# Mutations in a Nanobody Against tRNA(adenine(34)) Deaminase

The target is tRNA(adenine(34)) deaminase, with this sequence: MDHETYMRRCLELAREAGDRGDSPVGSLIVVAGRVVAEASEELPTGGAVTGHAEILAVQRAVDTLGGPDLSGGTLYTTAEPCFMCSYVIRQARIASVVYGRSTPLIGGITSSHPILIAADLDPWRPAPEVIGGVLEEECLALRKRSSGGR

The binder is a nanobody, and its starting sequence is: QVQLQESGGGLVQAGGSLRLSCAASGRTFSRYGMGWFRQAPGKEREFVAAITPRSGFTYDADSVKGRFAISRDNAKNTVYLQMNSLKPEDTAVYYCAAAKVSRYSGTGYEPDYWGQGTQVTVSS

In silico complex, binder last:
Amino acid sequence: MDHETYMRRCLELAREAGDRGDSPVGSLIVVAGRVVAEASEELPTGGAVTGHAEILAVQRAVDTLGGPDLSGGTLYTTAEPCFMCSYVIRQARIASVVYGRSTPLIGGITSSHPILIAADLDPWRPAPEVIGGVLEEECLALRKRSSGGR
Amino acid sequence: QVQLQESGGGLVQAGGSLRLSCAASGRTFSRYGMGWFRQAPGKEREFVAAITPRSGFTYDADSVKGRFAISRDNAKNTVYLQMNSLKPEDTAVYYCAAAKVSRYSGTGYEPDYWGQGTQVTVSS
């Protein structure tokens, strides 16, 4: 299995979110070579402030595996995890993160507050290893929410 | 914070092999993705290969695919580049690099630390 195959599935999930009018973000989690969770963004239509694709994917993986420890897991996502998602990723002990395009300002890797990879947090939770830029152009091309409200 | 020192360069005939080594200083080596870049005279530095910090997933430039293999030994704080079936166009200064975040294609890959380089010359 390669990272592109999983990221193409994330692109499908992201398009589903975008078609609903949600942010076009898709995520999935692999443990021991198997997809244990998939999610598309549910903000704003889902109504929960935590309705990011990454959060939903983590919650579903916890449900599937029967516990909050996702050690050995890889999270694939079309967008760089924000601060909220970065905290949850570390809390769940996810070992690896693979993302497509950067998230300006609030990204947990490329922003001025890179909490996903911050080494001084390792005593609490080890940082995952991170691969960026997978299918980056396709992730950048995802349909944004309509700007018809301006 | 991280210092990198390459070794193993030299002169080799076309079709031959070399193994480059890069020693890293620091106890945080296992947090870094490692890579090799090269620069031929008059050309821009180009990506050769990279390896993730712990999982060992590798990416290779198309120009070296099947001929070069990157590896790492975290216990020794060392990364290697095995170069086989060398061609005159592989002649370059080879640089070891370290980055907190790996990039899939090498495009937009901006390592955090660079070594000083080691010369590889492939004669025809």
């Amino acid at each position: 299995m390669d990272h592109e195959t999983y990221m193409r599935r994330c692109l499908e999930l992201a398009r589903e979110a975008g078609d609903r009018g949600d942010s076009p973000v898709g995520s999935l989690i692999v443990v021991a070579g198997r997809v244990v969770a998939e999610a598309s963004e549910e903000l704003p239509t889902g109504g929960a402030v935590t309705g990011h694709a990454e959060i939903l994917a983590v919650q579903r993986a916890v449900d599937t595996l029967g516990g909050p420890d996702l050690s050995g897991g890889t999270l694939y996502t079309t967008a760089e995890p924000c601060f909220m998602c970065s905290y949850v990723i570390r809390q769940a002990r996810i070992a690896s993160v693979v993302y497509g395009r950067s998230t300006p300002l609030i990204g947990g890797i490329t922003s001025s507050h890179p909490i996903l990879i911050a080494a001084d947090l390792d005593p609490w939770r080890p940082a995952p290893e991170v691969i960026g830029g997978v299918l980056e152009e396709e992730c950048l091309a995802l349909r944004k929410r309509s700007s018809g409200g301006r | 914070q991280v210092q990198l020192q390459e070794s193993g360069g030299g002169l080799v005939q076309a079709g031959g092999s070399l193994r480059l080594s890069c020693a890293a200083s620091g106890r945080t080596f296992s947090r870094y993705g490692m890579g090799w870049f090269r620069q031929a005279p008059g050309k821009e530095r180009e990506f050769v290969a990279a390896i993730t910090p712990r999982s060992g997933f590798t990416y290779d430039a198309d120009s070296v695919k099947g001929r070069f293999a990157i590896s790492r030994d975290n216990a020794k704080n060392t990364v290697y580049l095995q170069m086989n079936s060398l061609k005159p166009e592989d002649t370059a200064v080879y640089y070891c690099a370290a980055a907190k975040v790996s990039r899939y294609s090498g495009t937009g890959y901006e390592p955090d630390y660079w070594g000083q380089g080691t010369q590889v010359t492939v004669s025809s």

Every structure and every binding outcome below is computed from models, not measured, and should be read as a prediction.

1. The first candidate changes the starting design, here the parent, with two mutations: R to P at position 54 and V to I at position 101. The predicted effect of the pair on binding is strongly negative, so the parent stays. In the parent, R54 in CDR2 hydrogen-bonds through its backbone to the target's E129, while V101 in CDR3 packs against the target's I109 and V130. The model does not place the candidate reliably, so its new contacts cannot be read. Proline's rigid ring may disturb a position that works through its backbone, but the pair does not show which mutation does the harm.

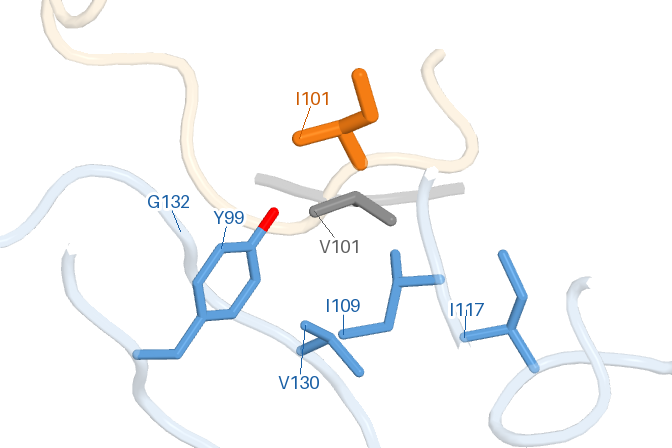
V to I at position 101, with the old side chain in gray, the new one in orange and the target's Y99, I109, I117, V130 and G132 in blue, laid onto the starting design's pose. Throughout, dashed lines are the polar contacts of just the one model drawn; the text goes by what most predictions agree on, which may be fewer bonds.

2. The next candidate carries a single mutation, R to Y at position 54. Adding it to the binder should make binding much weaker, according to the prediction, and the parent is kept. This is the same CDR2 site, where R54 uses its backbone to hydrogen-bond to the target's E129. Again the modelled complex is too uncertain to show what Y54 would touch. The predicted loss belongs to this one mutation, but the contacts do not explain it.

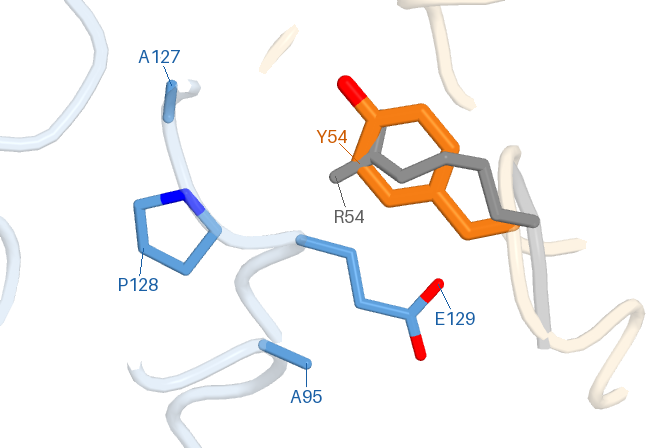
R to Y at position 54, near the target's A95, A127, P128 and E129.

3. Two mutations come together here: P to S at position 53 and Y to M at position 109. Regarding the target, this candidate is predicted to be a worse binder than the parent, which stays in place. P53, in CDR2, packs against the target's E129; Y109, in CDR3, has no lasting contact with the target. No trustworthy pose emerges for the candidate. Serine offers less nonpolar surface than proline, which may contribute, though the pairing leaves the cause open.

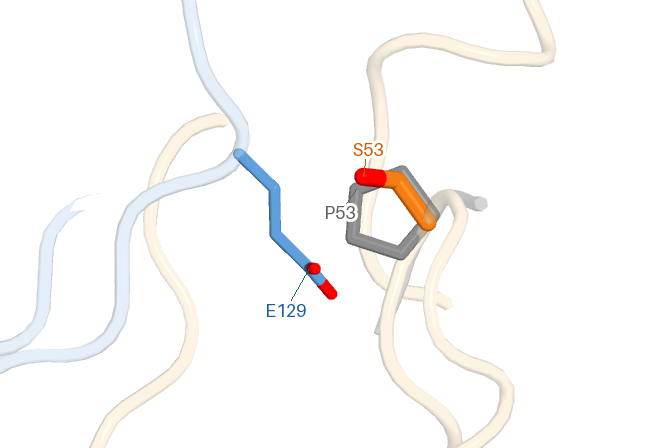
P to S at position 53, beside the target's E129.

4. This candidate combines K to R at position 100 with Y to V at position 104, both in CDR3. In simulations of the complex, it is predicted to bind more favorably than the parent, and it becomes the new parent. K100 packs against the target's I117, and R100 makes only slight contact there. Y104 hydrogen-bonds to the target's E4, packs on E4 and V134, and pairs backbone to backbone with G132. V104 keeps the backbone pairing, gives up E4, and packs on G133 and V134. A compact nonpolar side chain may suit that small, nonpolar patch better, although the two mutations are not separated.

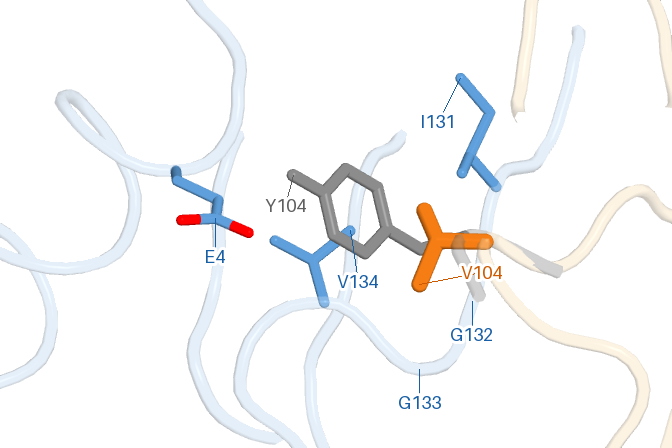
Y to V at position 104, with the target's E4, I131, G132, G133 and V134.

5. From the new parent, the candidate takes P to Y at position 53 and S to R at position 102. The pair is predicted to leave the binder holding the target far less tightly, so the parent does not change. P53 packs on the target's E129. S102, in CDR3, forms backbone-to-backbone hydrogen bonds with the target's V130 and G132 and packs on I131. The candidate's own contacts cannot be modelled with confidence. A large charged side chain is a doubtful neighbor for nonpolar I131, but the tyrosine may matter as much.

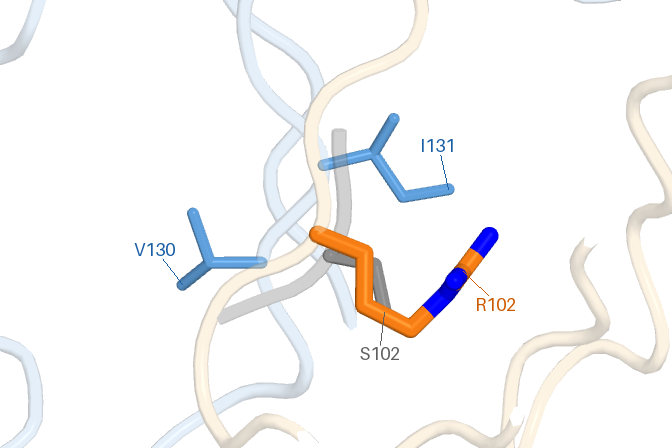
S to R at position 102, beside the target's V130 and I131.

6. Position 102 changes alone in this candidate, from S to W. Assuming the binder acquires this mutation, the complex with the target is predicted to be less stable, and the parent stays. W102 keeps the backbone pairing with the target's G132 but loses the pairing with V130 and the packing on I131. Nearby, the binder's R103 gains a hydrogen bond to the target's Y99, which evidently does not compensate. Tryptophan may simply be too bulky for this position.

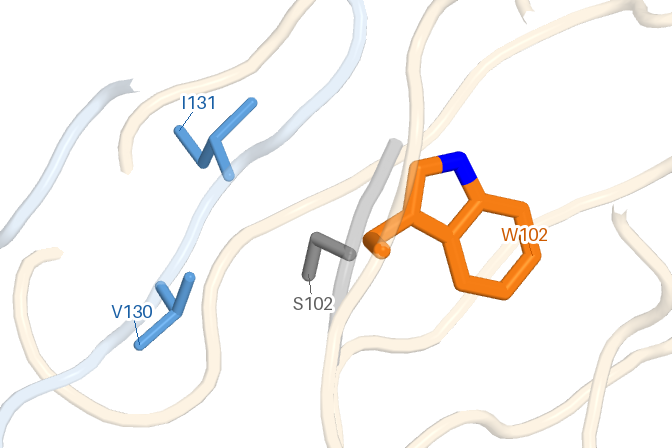
S to W at position 102, beside the target's V130 and I131.

7. Here R becomes W at position 54 and S becomes I at position 102. The predicted effect of the two mutations on binding is strongly positive, and the candidate becomes the parent. W54 keeps the backbone hydrogen bond to the target's E129 and now packs on G72, A95, S96 and E129. I102 keeps both backbone pairings, with V130 and G132, though it no longer packs on I131. Elsewhere, R103 hydrogen-bonds to the target's Y99, and S105 packs on G133 and hydrogen-bonds to E136. The broad aromatic surface of W54 probably helps, but this pair does not separate its effect from that of I102.

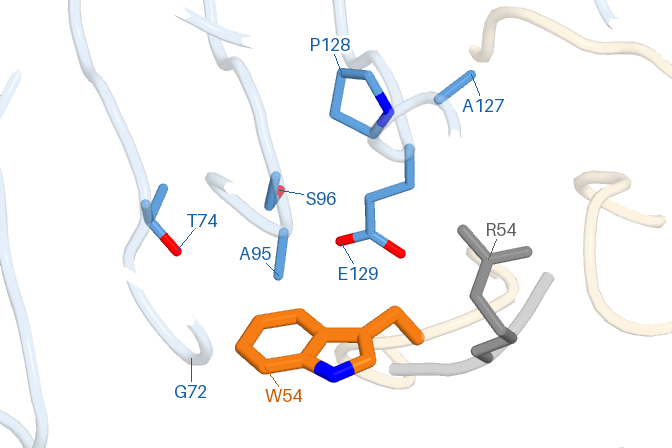
R to W at position 54, with the target's G72, T74, A95, S96, A127, P128 and E129.

8. A single mutation in CDR1 follows: R to T at position 31. Adding it to the binder should make binding much weaker, by prediction, so the parent is retained. R31 packs on the target's D122 and forms a salt bridge with it, whereas T31 makes no lasting contact. The binder's W54 also loses its packing on the target's S96. A likely reason is that threonine has no charge with which to answer the negative D122.

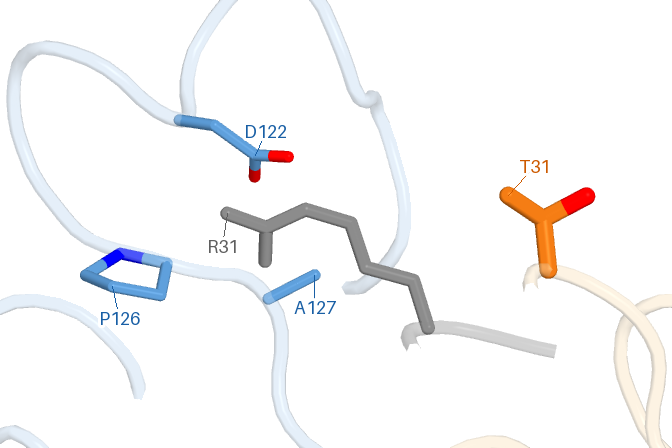
R to T at position 31, near the target's D122, P126 and A127.

9. This candidate pairs S to Y at position 55 with I to V at position 102. Regarding the target, it is predicted to be a much worse binder than the parent, which stays. S55, in CDR2, hydrogen-bonds to the target's E129 both through its backbone and through its side chain. Y55 keeps only the backbone bond while packing on A95 and E129. V102 preserves both backbone pairings and adds packing on I131. Meanwhile W54 loses its contacts with G72, A95 and S96. The bulky tyrosine may be crowding W54 out, though the valine cannot be cleared.

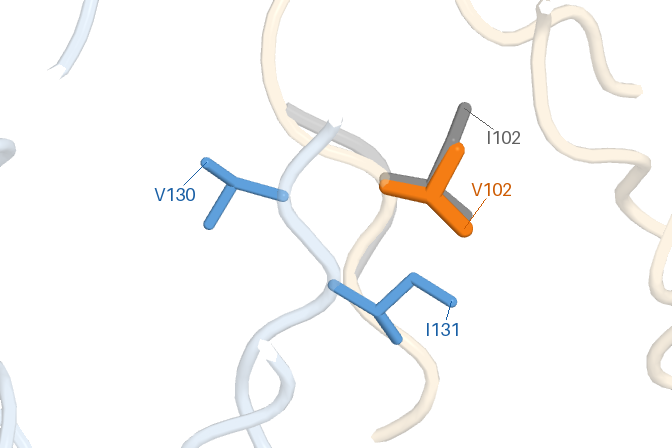
I to V at position 102, beside the target's V130 and I131.

10. Two positions return to their starting residues: W to R at 54 and V to Y at 104. In simulations of the complex, the candidate is predicted to bind far less favorably than the parent, which is kept. R54 packs only on the target's E129, without the backbone hydrogen bond or the contacts with G72, A95 and S96. Y104 regains its hydrogen bond to E4, packs on E4 and V134, and still pairs with G132. Elsewhere, R103 loses its bond to Y99, and S105 loses both G133 and E136. Arginine probably cannot replace tryptophan's aromatic surface, but the two reversals are not separated.

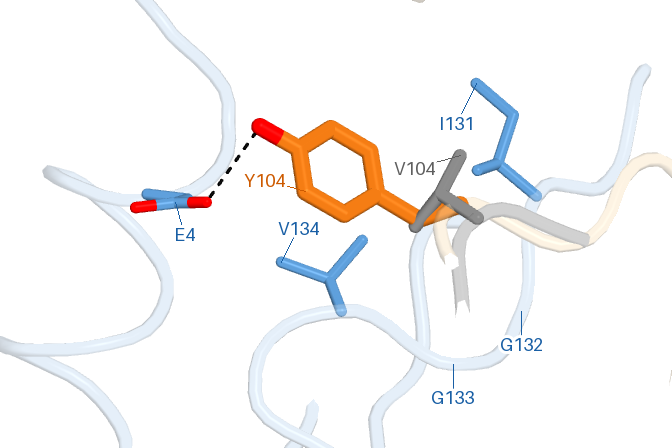
V to Y at position 104, with the target's E4, I131, G132, G133 and V134.

11. Neighboring CDR2 positions change together: T to S at 52 and P to I at 53. The pair is predicted to leave the binder holding the target less tightly, and the parent remains. T52 hydrogen-bonds to the target's E129 and packs on I131; S52 makes only faint contact with either. I53 still packs on E129 and adds a backbone hydrogen bond to it, but S55 loses its own backbone bond to E129. W54 shifts too, gaining P128 and losing G72 and S96. Serine lacks threonine's methyl group, which may weaken the packing on I131.

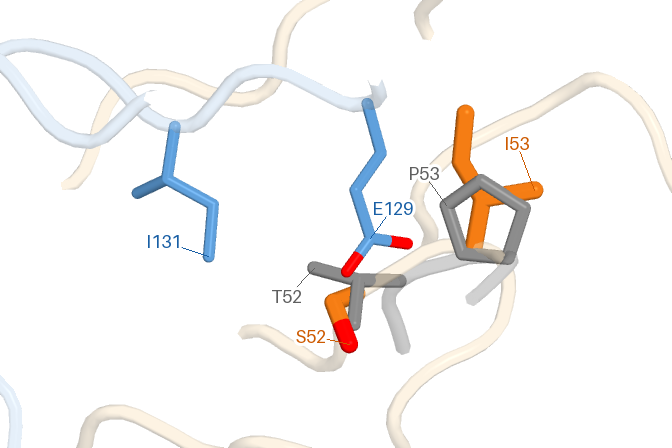
T to S at position 52 and P to I at position 53, beside the target's E129 and I131.

12. Only position 105 in CDR3 changes, from S to K. Assuming the binder acquires this mutation, the complex with the target is predicted to be less stable, so the parent stays. The S105 side chain hydrogen-bonds to the backbone of the target's G133 and to E136, and the residue packs on G133. K105 has no lasting contact with the target, and R103 loses its hydrogen bond to Y99. A positive charge near E136 looks attractive on paper, but the longer side chain may not fit where serine does.

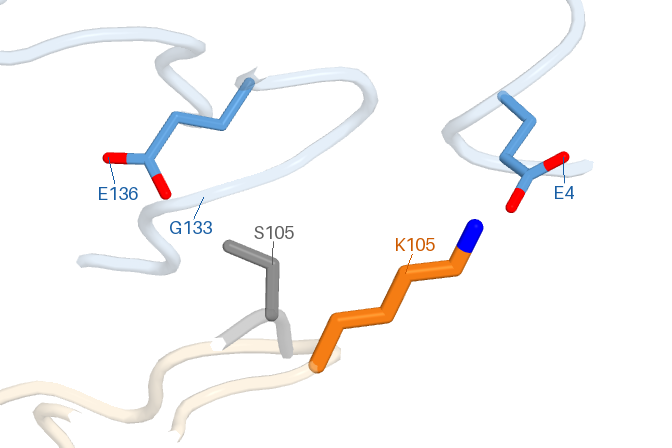
S to K at position 105, with the target's E4, G133 and E136.

13. The mutations are S to T at position 55 and R to K at position 103. Their predicted joint effect on binding is strongly negative, and the parent is unchanged. T55 keeps both hydrogen bonds to the target's E129 and adds packing on it. K103 keeps the salt bridge with E136 and packs on G132 and G133, but loses the hydrogen bond to Y99. V101 gains contact with I109, while W54 loses G72, A95 and S96. As with tyrosine at position 55, added size beside W54 may disturb it, though the lysine could also be responsible.

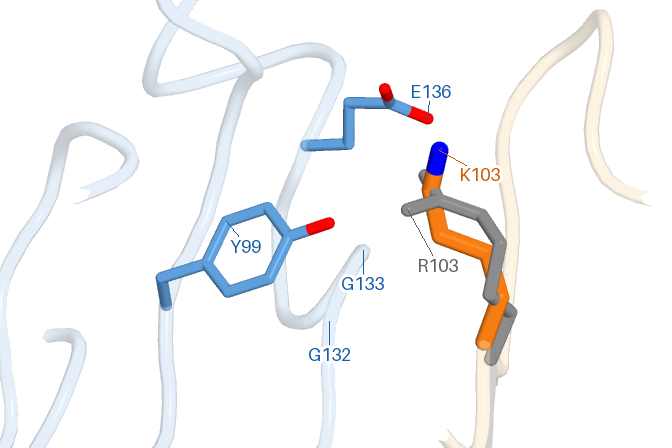
R to K at position 103, with the target's Y99, G132, G133 and E136.

14. This candidate changes Y to M at position 109, this time alone. Adding the mutation to the binder should make binding tighter, by prediction, and the candidate becomes the parent. Neither Y109 nor M109 has a lasting contact with the target. The modelled interface even loses the salt bridge between the binder's R31 and the target's D122, along with the packing of S105 on G133. The contacts do not explain the predicted gain.

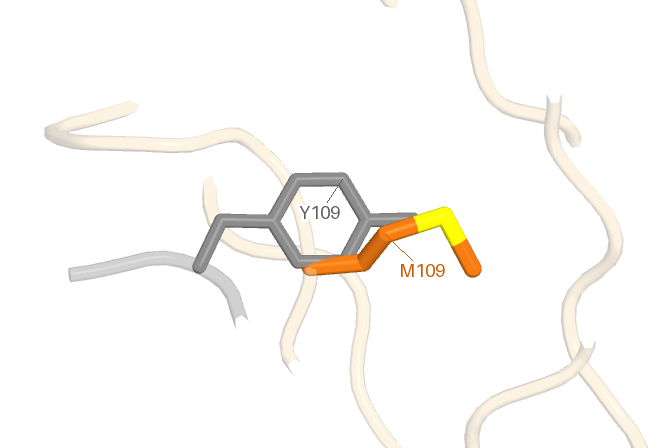
Y to M at position 109, where no target residue is close enough to be drawn.

15. The candidate combines P to R at position 53 with I to L at position 102. Regarding the target, it is predicted to be a worse binder than the parent, which stays. R53 still packs on the target's E129, adds a backbone hydrogen bond to it, and reaches the backbone of A127 with its side chain. L102 keeps both backbone pairings. R31 recovers its packing and salt bridge with D122 but leaves P126. The contacts look richer, so they do not explain the predicted loss.

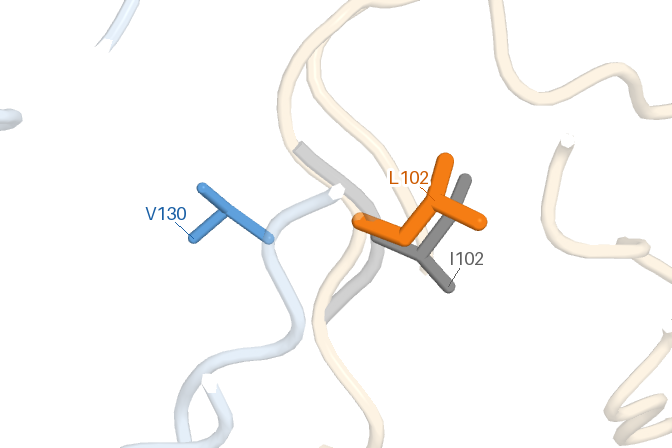
I to L at position 102, beside the target's V130.

The overall best design is the candidate from paragraph 14, predicted to bind far better than the starting design, with W54, R100, I102, V104 and M109 as its changes: QVQLQESGGGLVQAGGSLRLSCAASGRTFSRYGMGWFRQAPGKEREFVAAITPWSGFTYDADSVKGRFAISRDNAKNTVYLQMNSLKPEDTAVYYCAAARVIRVSGTGMEPDYWGQGTQVTVSS

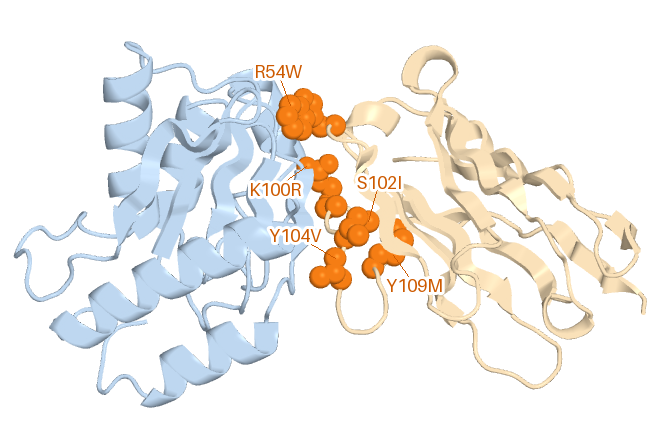
The whole final complex, with the target in pale blue, the binder in pale orange, and the side chains that differ from the start as orange spheres.

What does this target want from a binder? In CDR2, the predictions favor a broad aromatic W at position 54, packing on the target's G72, A95, S96 and E129, although it arrived together with I102. Not every aromatic serves: Y at 54, tried alone in the starting design, is predicted to be much weaker. Around it, the predictions favor T52, P53 and a small S55, which gather at E129. Every replacement tried at these three positions lowers predicted binding, but always alongside another mutation, so the evidence is suggestive rather than isolated.

In CDR3, the predictions favor backbone pairing with the target's V130 and G132. Position 102 supplies much of it and appears to favor a modest nonpolar side chain such as I; W alone is unfavorable, and R does badly in a pair. V104 suits G133 and V134, R103 answers E136 and Y99, and S105 fits where K does not. R100 arrived together with V104, so its own value is unknown.

In CDR1, the predictions favor keeping R31 over T, although its salt bridge with D122 is absent from the best design's modelled pose. M109 helps by prediction without touching the target.

What the predictions advise against is a large or charged side chain at 102 and, more tentatively, added bulk at 55 beside W54. They also caution against trusting contacts alone: the candidate in paragraph 15 gains contacts and is still predicted to bind less well.